Client: What surface does my nanobody cover on its target, a TIGR03761 family integrating conjugative element protein from Gammaproteobacteria?

The target: MPGTTLFSDIRITLHTRVAARLWQAHPTGMLLCLALLRRLLRAEEADDPWAAHWLKQLRIRLNLIAHLLKQKNRRLDQAFASLPGAIHTTQVSNPSPTEFILPLALFSPPGSRLLQQLIDYDLLVRRTLLAWHLGLITQAEKRDFIATIPRLMLQVFSFVNRFRTTGVTRADVRANSPLAQMMAHKLGNLPKKMLAEIQRDDR

The starting binder: EVQLVESGGGLVQTGDSLRLSCAASGSVFNIYWAAWFRQAPGKQRELVARVDNNGNIDYADFAKVRFTISRDTAKQTVYLQMSSLRPEDTAVYYCAVIDTEDLYWGQGTQVTVSS

Predicted complex (target, then binder):
Amino acid sequence: MPGTTLFSDIRITLHTRVAARLWQAHPTGMLLCLALLRRLLRAEEADDPWAAHWLKQLRIRLNLIAHLLKQKNRRLDQAFASLPGAIHTTQVSNPSPTEFILPLALFSPPGSRLLQQLIDYDLLVRRTLLAWHLGLITQAEKRDFIATIPRLMLQVFSFVNRFRTTGVTRADVRANSPLAQMMAHKLGNLPKKMLAEIQRDDR
Amino acid sequence: EVQLVESGGGLVQTGDSLRLSCAASGSVFNIYWAAWFRQAPGKQRELVARVDNNGNIDYADFAKVRFTISRDTAKQTVYLQMSSLRPEDTAVYYCAVIDTEDLYWGQGTQVTVSS
Repeated sequence: MPGTTLFSDIRITLHTRVAARLWQAHPTGMLLCLALLRRLLRAEEADDPWAAHWLKQLRIRLNLIAHLLKQKNRRLDQAFASLPGAIHTTQVSNPSPTEFILPLALFSPPGSRLLQQLIDYDLLVRRTLLAWHLGLITQAEKRDFIATIPRLMLQVFSFVNRFRTTGVTRADVRANSPLAQMMAHKLGNLPKKMLAEIQRDDR
Repeated sequence: EVQLVESGGGLVQTGDSLRLSCAASGSVFNIYWAAWFRQAPGKQRELVARVDNNGNIDYADFAKVRFTISRDTAKQTVYLQMSSLRPEDTAVYYCAVIDTEDLYWGQGTQVTVSS
């Protein structure tokens, strides 16, 4: 829908302080990260090989977060299954939910995945606090479940924020242009496998 | 086609105040998020302050006491009031805005604080 927006924003509610702090993290929070991801995707679409490399590395980072969320939720499922009549509600007392506004136009497949992981983390924290309050997990487990995902998400924010759009293309790399040399200096060398693919003219 | 124009920078003395402004040229847009960043020579760009359209405001630690971000929704203008300026505040200050379409950056305005 170029030129018009039928649906301009959505409301995101986070029920834990630790998840809300991730949304507002310094120097790059969720909203800025989602906007930068769109710029990264546009650069890849414009044949920028550093953007393609950044997106591959981003996928690896998001896969790790997904794995850890799944692993920790399975541990909590086992903990709650040990109770008579298993607990089915998220009854953890919320100190104060926080609302954030997200423009719909900032969504992208990797951005939506990252946003979903933050929402899933918010739920994981609520479940962790309930399990700890009920004596089903140790304090060490509680600290690990709460602290691990934010550290990785902050690394994702920082990684996305390091990328620079310059209009560089694979043709620049094949020609070893001044622009390609500058990008290698600023963002590092492309992987050797990727360089070999670029030199084959089809990649 | 949004262009951001920063103004209000300049050379000042330690202890002075400055008010930076950031306005969109052309069409008025809905600001969902606005921020000020700064970049001193040889340093990375760092967040100073940000505000969203729900009124959530956040400051870097160095800015919490001395700086105030605000916006005028009628004018679609973002401000940074800087008080008690110090030489370490010397930097190019950039405005950033997220609207319904994209993230935009201003060209930057130089702030220089002399001893």

Consultant: It covers a helical face bearing L31, L32, A35, R38 and R42, the loop around H26, and strands carrying D9 and E99 to P103. Numbering is sequential along each chain, with no antibody scheme. All structures and binding outcomes here are computed predictions, not measurements.

Client: Binder Y32, in CDR1, rests against target D9, I101 and P103, while CDR3's T100 grazes A105. Is the Y32→S/T100→K variant predicted to bind more strongly?

Consultant: No, more weakly, and no reliable pose emerges. Serine gives up the ring's broad surface, and lysine adds length and charge. Either could be responsible.

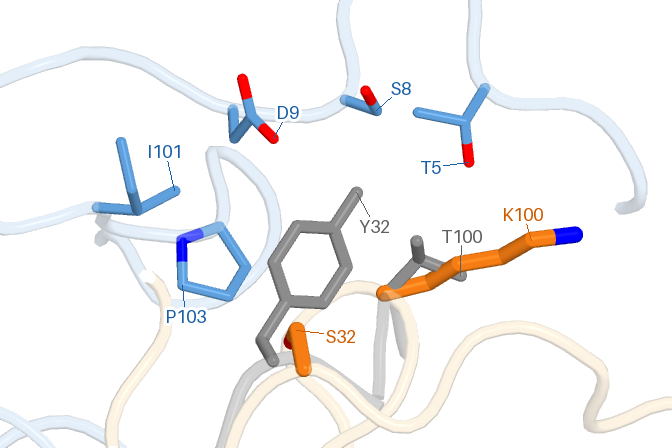
Y32→S/T100→K near target D9, I101 and P103, with old side chains gray, new ones orange and target residues blue. These views use one predicted model apiece and draw its polar contacts as dashes; only those that persist from model to model count as bonds in the text.

Client: Binder D52, in CDR2, just brushes target F100. Any binding penalty from D52→M?

Consultant: Yes, a predicted penalty, with the binder's placement uncertain. So faint a contact doesn't explain it; the aspartate may help shape its own loop.

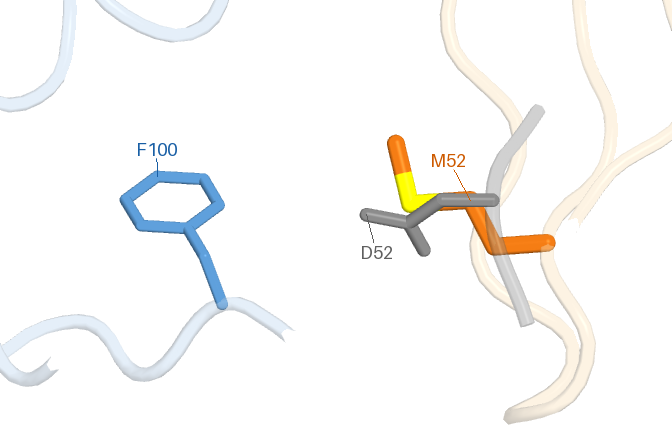
D52→M beside target F100.

Client: Binder N54, in CDR2, hydrogen-bonds to target E99's backbone and lies against I101. CDR3's D99 skims P103. With N54→Q/D99→N, does the binder become less sticky?

Consultant: No, it is predicted to become much stickier, making this the current lead. Both positions keep their contacts. Elsewhere, binder R50 gains a hydrogen bond to target P27's backbone, N56 meets Q24, and D102 forms a salt bridge with R38. The longer amide or the lost charge may let the binder settle better, but their effects can't be separated.

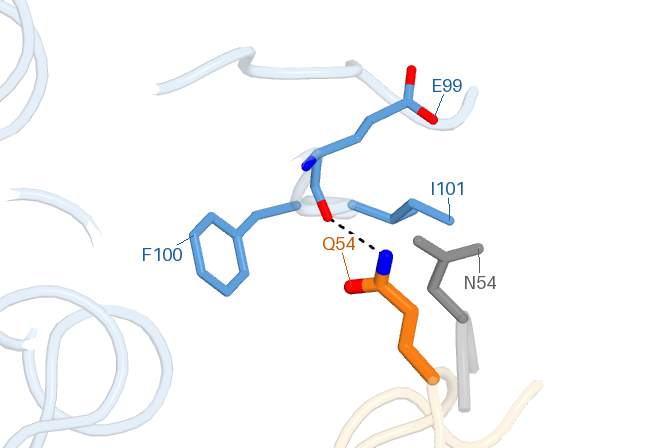
N54→Q beside target E99, F100 and I101.

Client: In the current lead, binder T100 sits against target F7. Is T100→L worth it?

Consultant: Probably not; binding is predicted to fall sharply, with no dependable pose. Leucine ought to suit a phenylalanine neighbor, so perhaps space is tight or threonine supports the shape of CDR3.

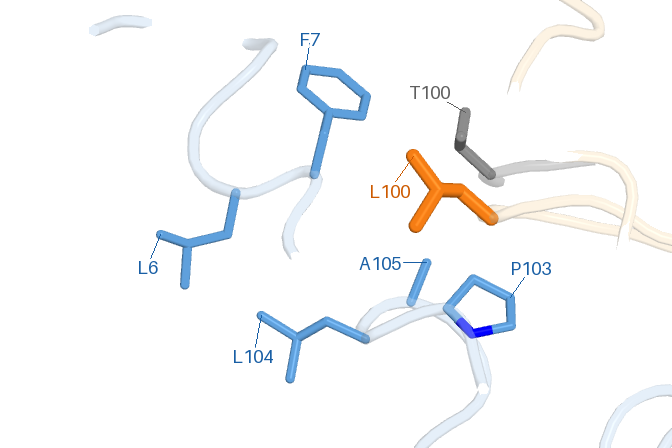
T100→L near target F7, P103 and A105.

Client: Binder Y32 now hydrogen-bonds to target D9 and contacts I101 through P103. Q54 bonds to E99's backbone and touches I101. Is Y32→M/Q54→G predicted to bind more strongly?

Consultant: No, far more weakly. Methionine reaches only D9 and P103, without the hydrogen bond, and glycine hardly meets I101. Binder N56 shifts from target Q24 to E99 and F100, while the R50 bond to P27 and the E101 bond to R38 disappear. Both mutations thin the contact with the strands, so both may contribute.

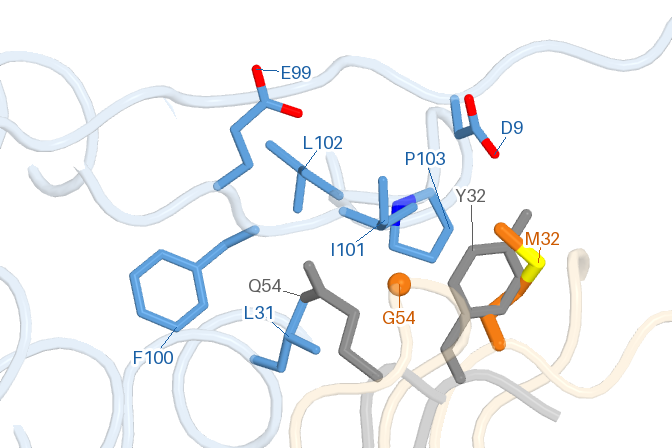
Y32→M/Q54→G near target D9 and E99 to P103.

Client: Binder N30, in CDR1, has no lasting contact with the target. Any penalty from N30→R?

Consultant: None; the prediction is a bonus, and the mutation joins the current lead. Arginine forms a salt bridge with target D9. Its long, positive side chain probably spans a gap that asparagine cannot.

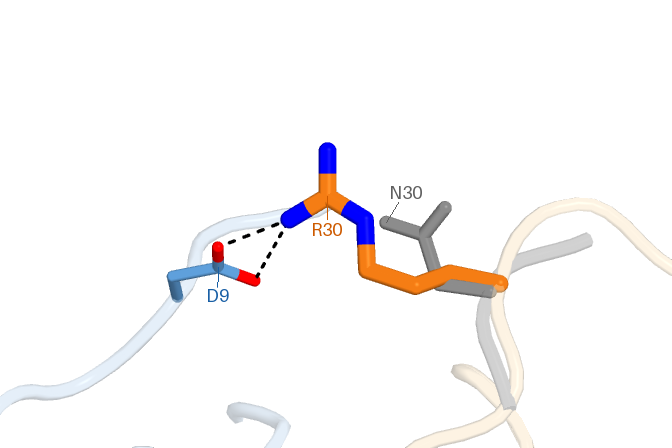
N30→R beside target D9.

Client: Binder L103, in CDR3, nestles against target L32 and A35, and its backbone hydrogen-bonds to R39. Does L103→Q make the binder less sticky?

Consultant: Yes, much less sticky in the prediction, and no convincing pose is found. A polar amide is probably a poor partner for this hydrophobic patch of helix.

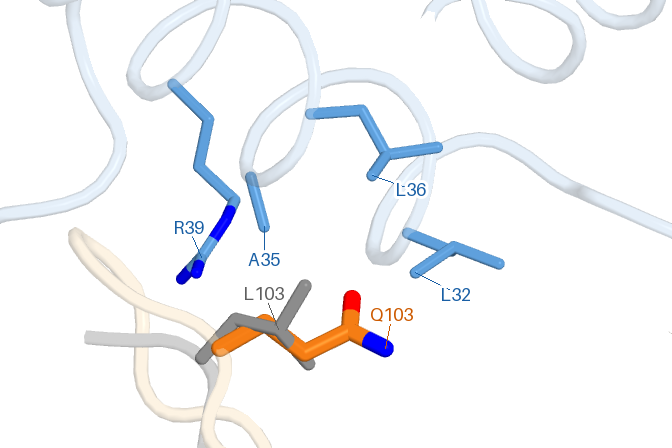
L103→Q near target L32, A35, L36 and R39.

Client: Binder R50, in CDR2, hydrogen-bonds to the target backbone at Q24, A25, P27 and T28. I'm thinking about R50→S. Worth it?

Consultant: Probably not; a large drop in binding is predicted. Serine makes no stable contact, and binder N56 loses target Q24. Arginine can donate hydrogen bonds to several backbone carbonyls at once, and serine seems too short to reach them.

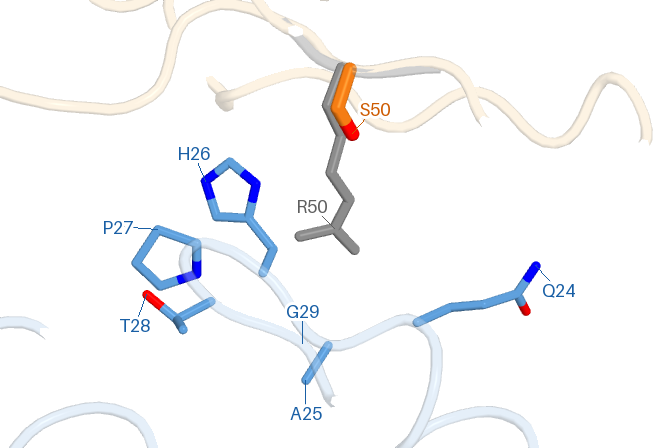
R50→S beside the target stretch from Q24 to G29.

Client: Binder D102, in CDR3, forms salt bridges with target R38 and R42. Is the D102→Y variant predicted to bind more strongly?

Consultant: No, it appears to bind far more weakly, and its pose is unresolved. Tyrosine is bulky and neutral, so it likely forfeits the charge pairing those arginines favor.

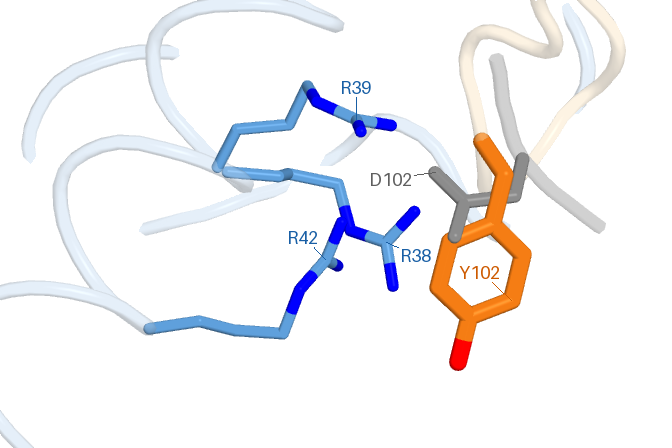
D102→Y near target R38, R39 and R42.

Client: Binder D58, in CDR2, touches target H26 and hydrogen-bonds to it. Any penalty from D58→L?

Consultant: Yes, a penalty is predicted. Leucine still touches the histidine but cannot accept its hydrogen bond, which plausibly accounts for the loss.

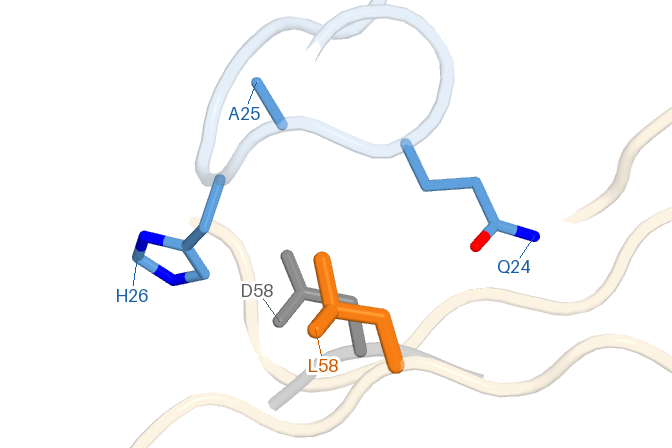
D58→L near target Q24, A25 and H26.

Client: Binder N53, in CDR2, only grazes target I101. With N53→I, is the binder less sticky?

Consultant: No, it is predicted to be stickier, so the current lead takes this mutation too. Isoleucine sits against I101, probably covering that nonpolar side chain better than an amide does.

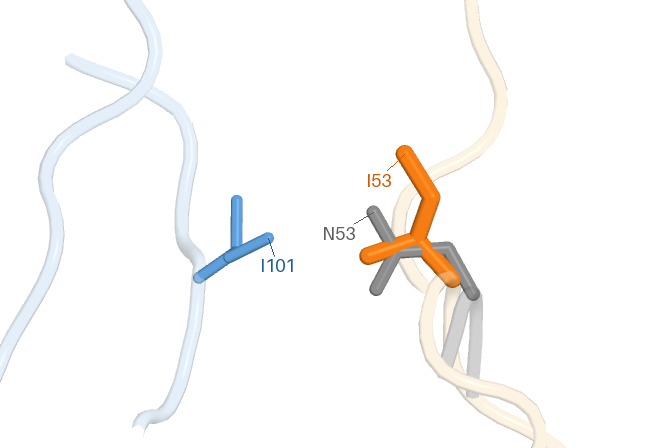
N53→I beside target I101.

Client: Binder D58 still bonds to target H26, and L103 lies against L32 and A35. Is D58→E/L103→G worth it?

Consultant: Probably not; predicted binding falls steeply. Glutamate keeps the H26 contacts, whereas glycine scarcely reaches A35. Binder W105 picks up target L36 and R39, but hydrogen bonds from R50 to P27, Q54 to I101 and E101 to R38 are lost. Uncovering the hydrophobic patch is the likelier cause, consistent with L103→Q, though the mutations aren't separated here.

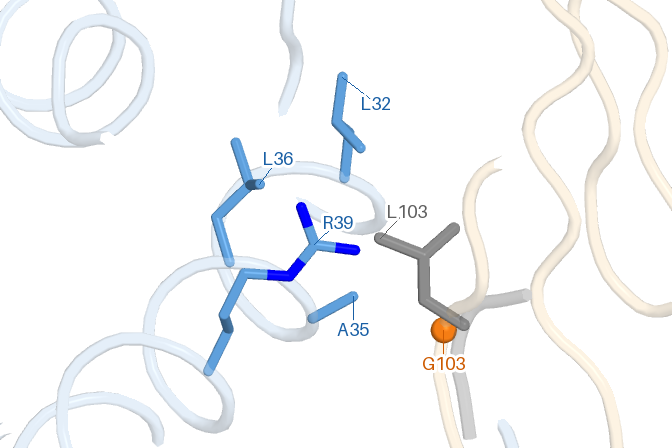
L103→G near target L32, A35, L36 and R39.

Client: Binder R50 bonds to the backbone of target Q24, A25 and P27. Q54 bonds to that of E99 and I101, also resting on I101. Is R50→Y/Q54→N predicted to bind more strongly?

Consultant: No, much more weakly. Tyrosine contacts and bonds to Q24 alone. Asparagine keeps the E99 bond and still touches I101, but loses the bond to its backbone. A hydroxyl and a shorter amide apparently can't sustain the same network, and how the loss divides is unclear.

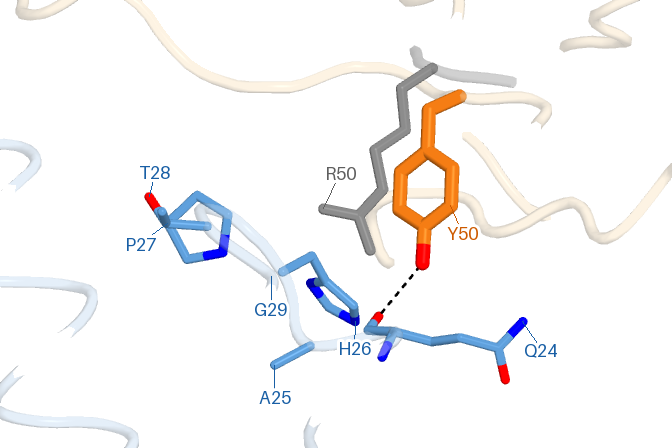
R50→Y beside the target stretch from Q24 to G29.

Client: Binder R50 keeps those bonds to target Q24, A25 and P27 in the current lead. Any penalty from R50→D?

Consultant: Yes, a heavy predicted penalty, with no trustworthy pose. Aspartate is short and negative, with no hydrogen to donate to carbonyls. Like serine and tyrosine, it seems to lack arginine's combination of reach and multiple donors.

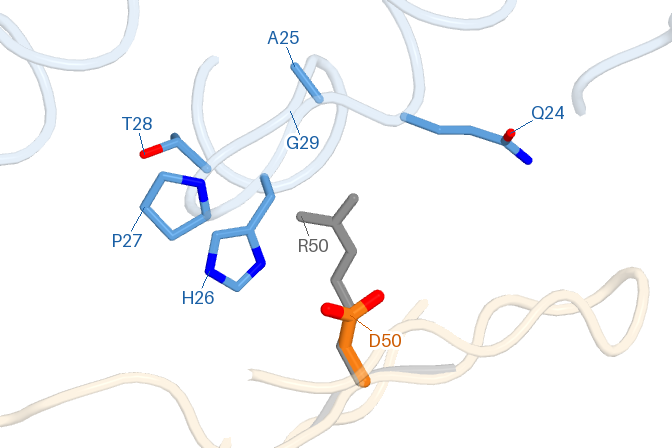
R50→D beside the target stretch from Q24 to G29.

Client: Binder N56, in CDR2, leans on target Q24. Does N56→H make the binder less sticky?

Consultant: No, it is predicted to be about equally sticky, and the current lead keeps asparagine. Histidine touches F100 as well as Q24, but an added contact doesn't guarantee a gain.

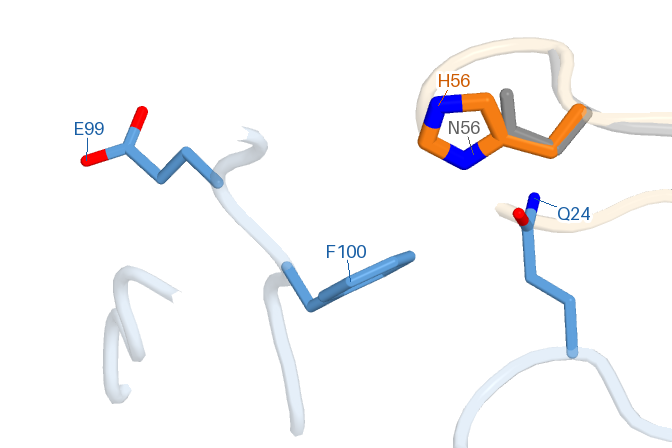
N56→H near target Q24, E99 and F100.

Client: Which design comes out best overall?

Consultant: The one carrying N30→R/N53→I/N54→Q/D99→N. It is predicted to bind far better than the start, with a confidently modelled interface.

Its sequence: EVQLVESGGGLVQTGDSLRLSCAASGSVFRIYWAAWFRQAPGKQRELVARVDIQGNIDYADFAKVRFTISRDTAKQTVYLQMSSLRPEDTAVYYCAVINTEDLYWGQGTQVTVSS

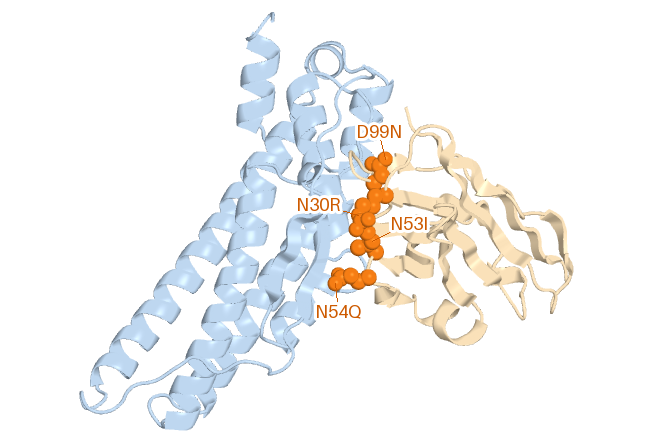
The final complex, with the target pale blue, the binder pale orange and side chains that differ from the start as orange spheres.

Client: So what does this target want from a binder?

Consultant: At the target's loop, the predictions favor binder R50, a long hydrogen-bond donor for the backbone, and an acceptor such as D58 for H26. On the helix, they favor acidic D102 facing R38 and R42, and hydrophobic L103 over L32 and A35. Binder W33 and I98 also cover that face and L47 covers the loop, though no variant tests them.

Along the strands, they favor positive R30 for target D9 and nonpolar I53 for I101. Binder Y32's ring and Q54's long amide fit there too, but that evidence, like the case for N99, comes from paired mutations.

The predictions argue against replacing binder R50, removing the charge at 102, making 103 polar or tiny, and putting large hydrophobic side chains at 52, 58 or 100.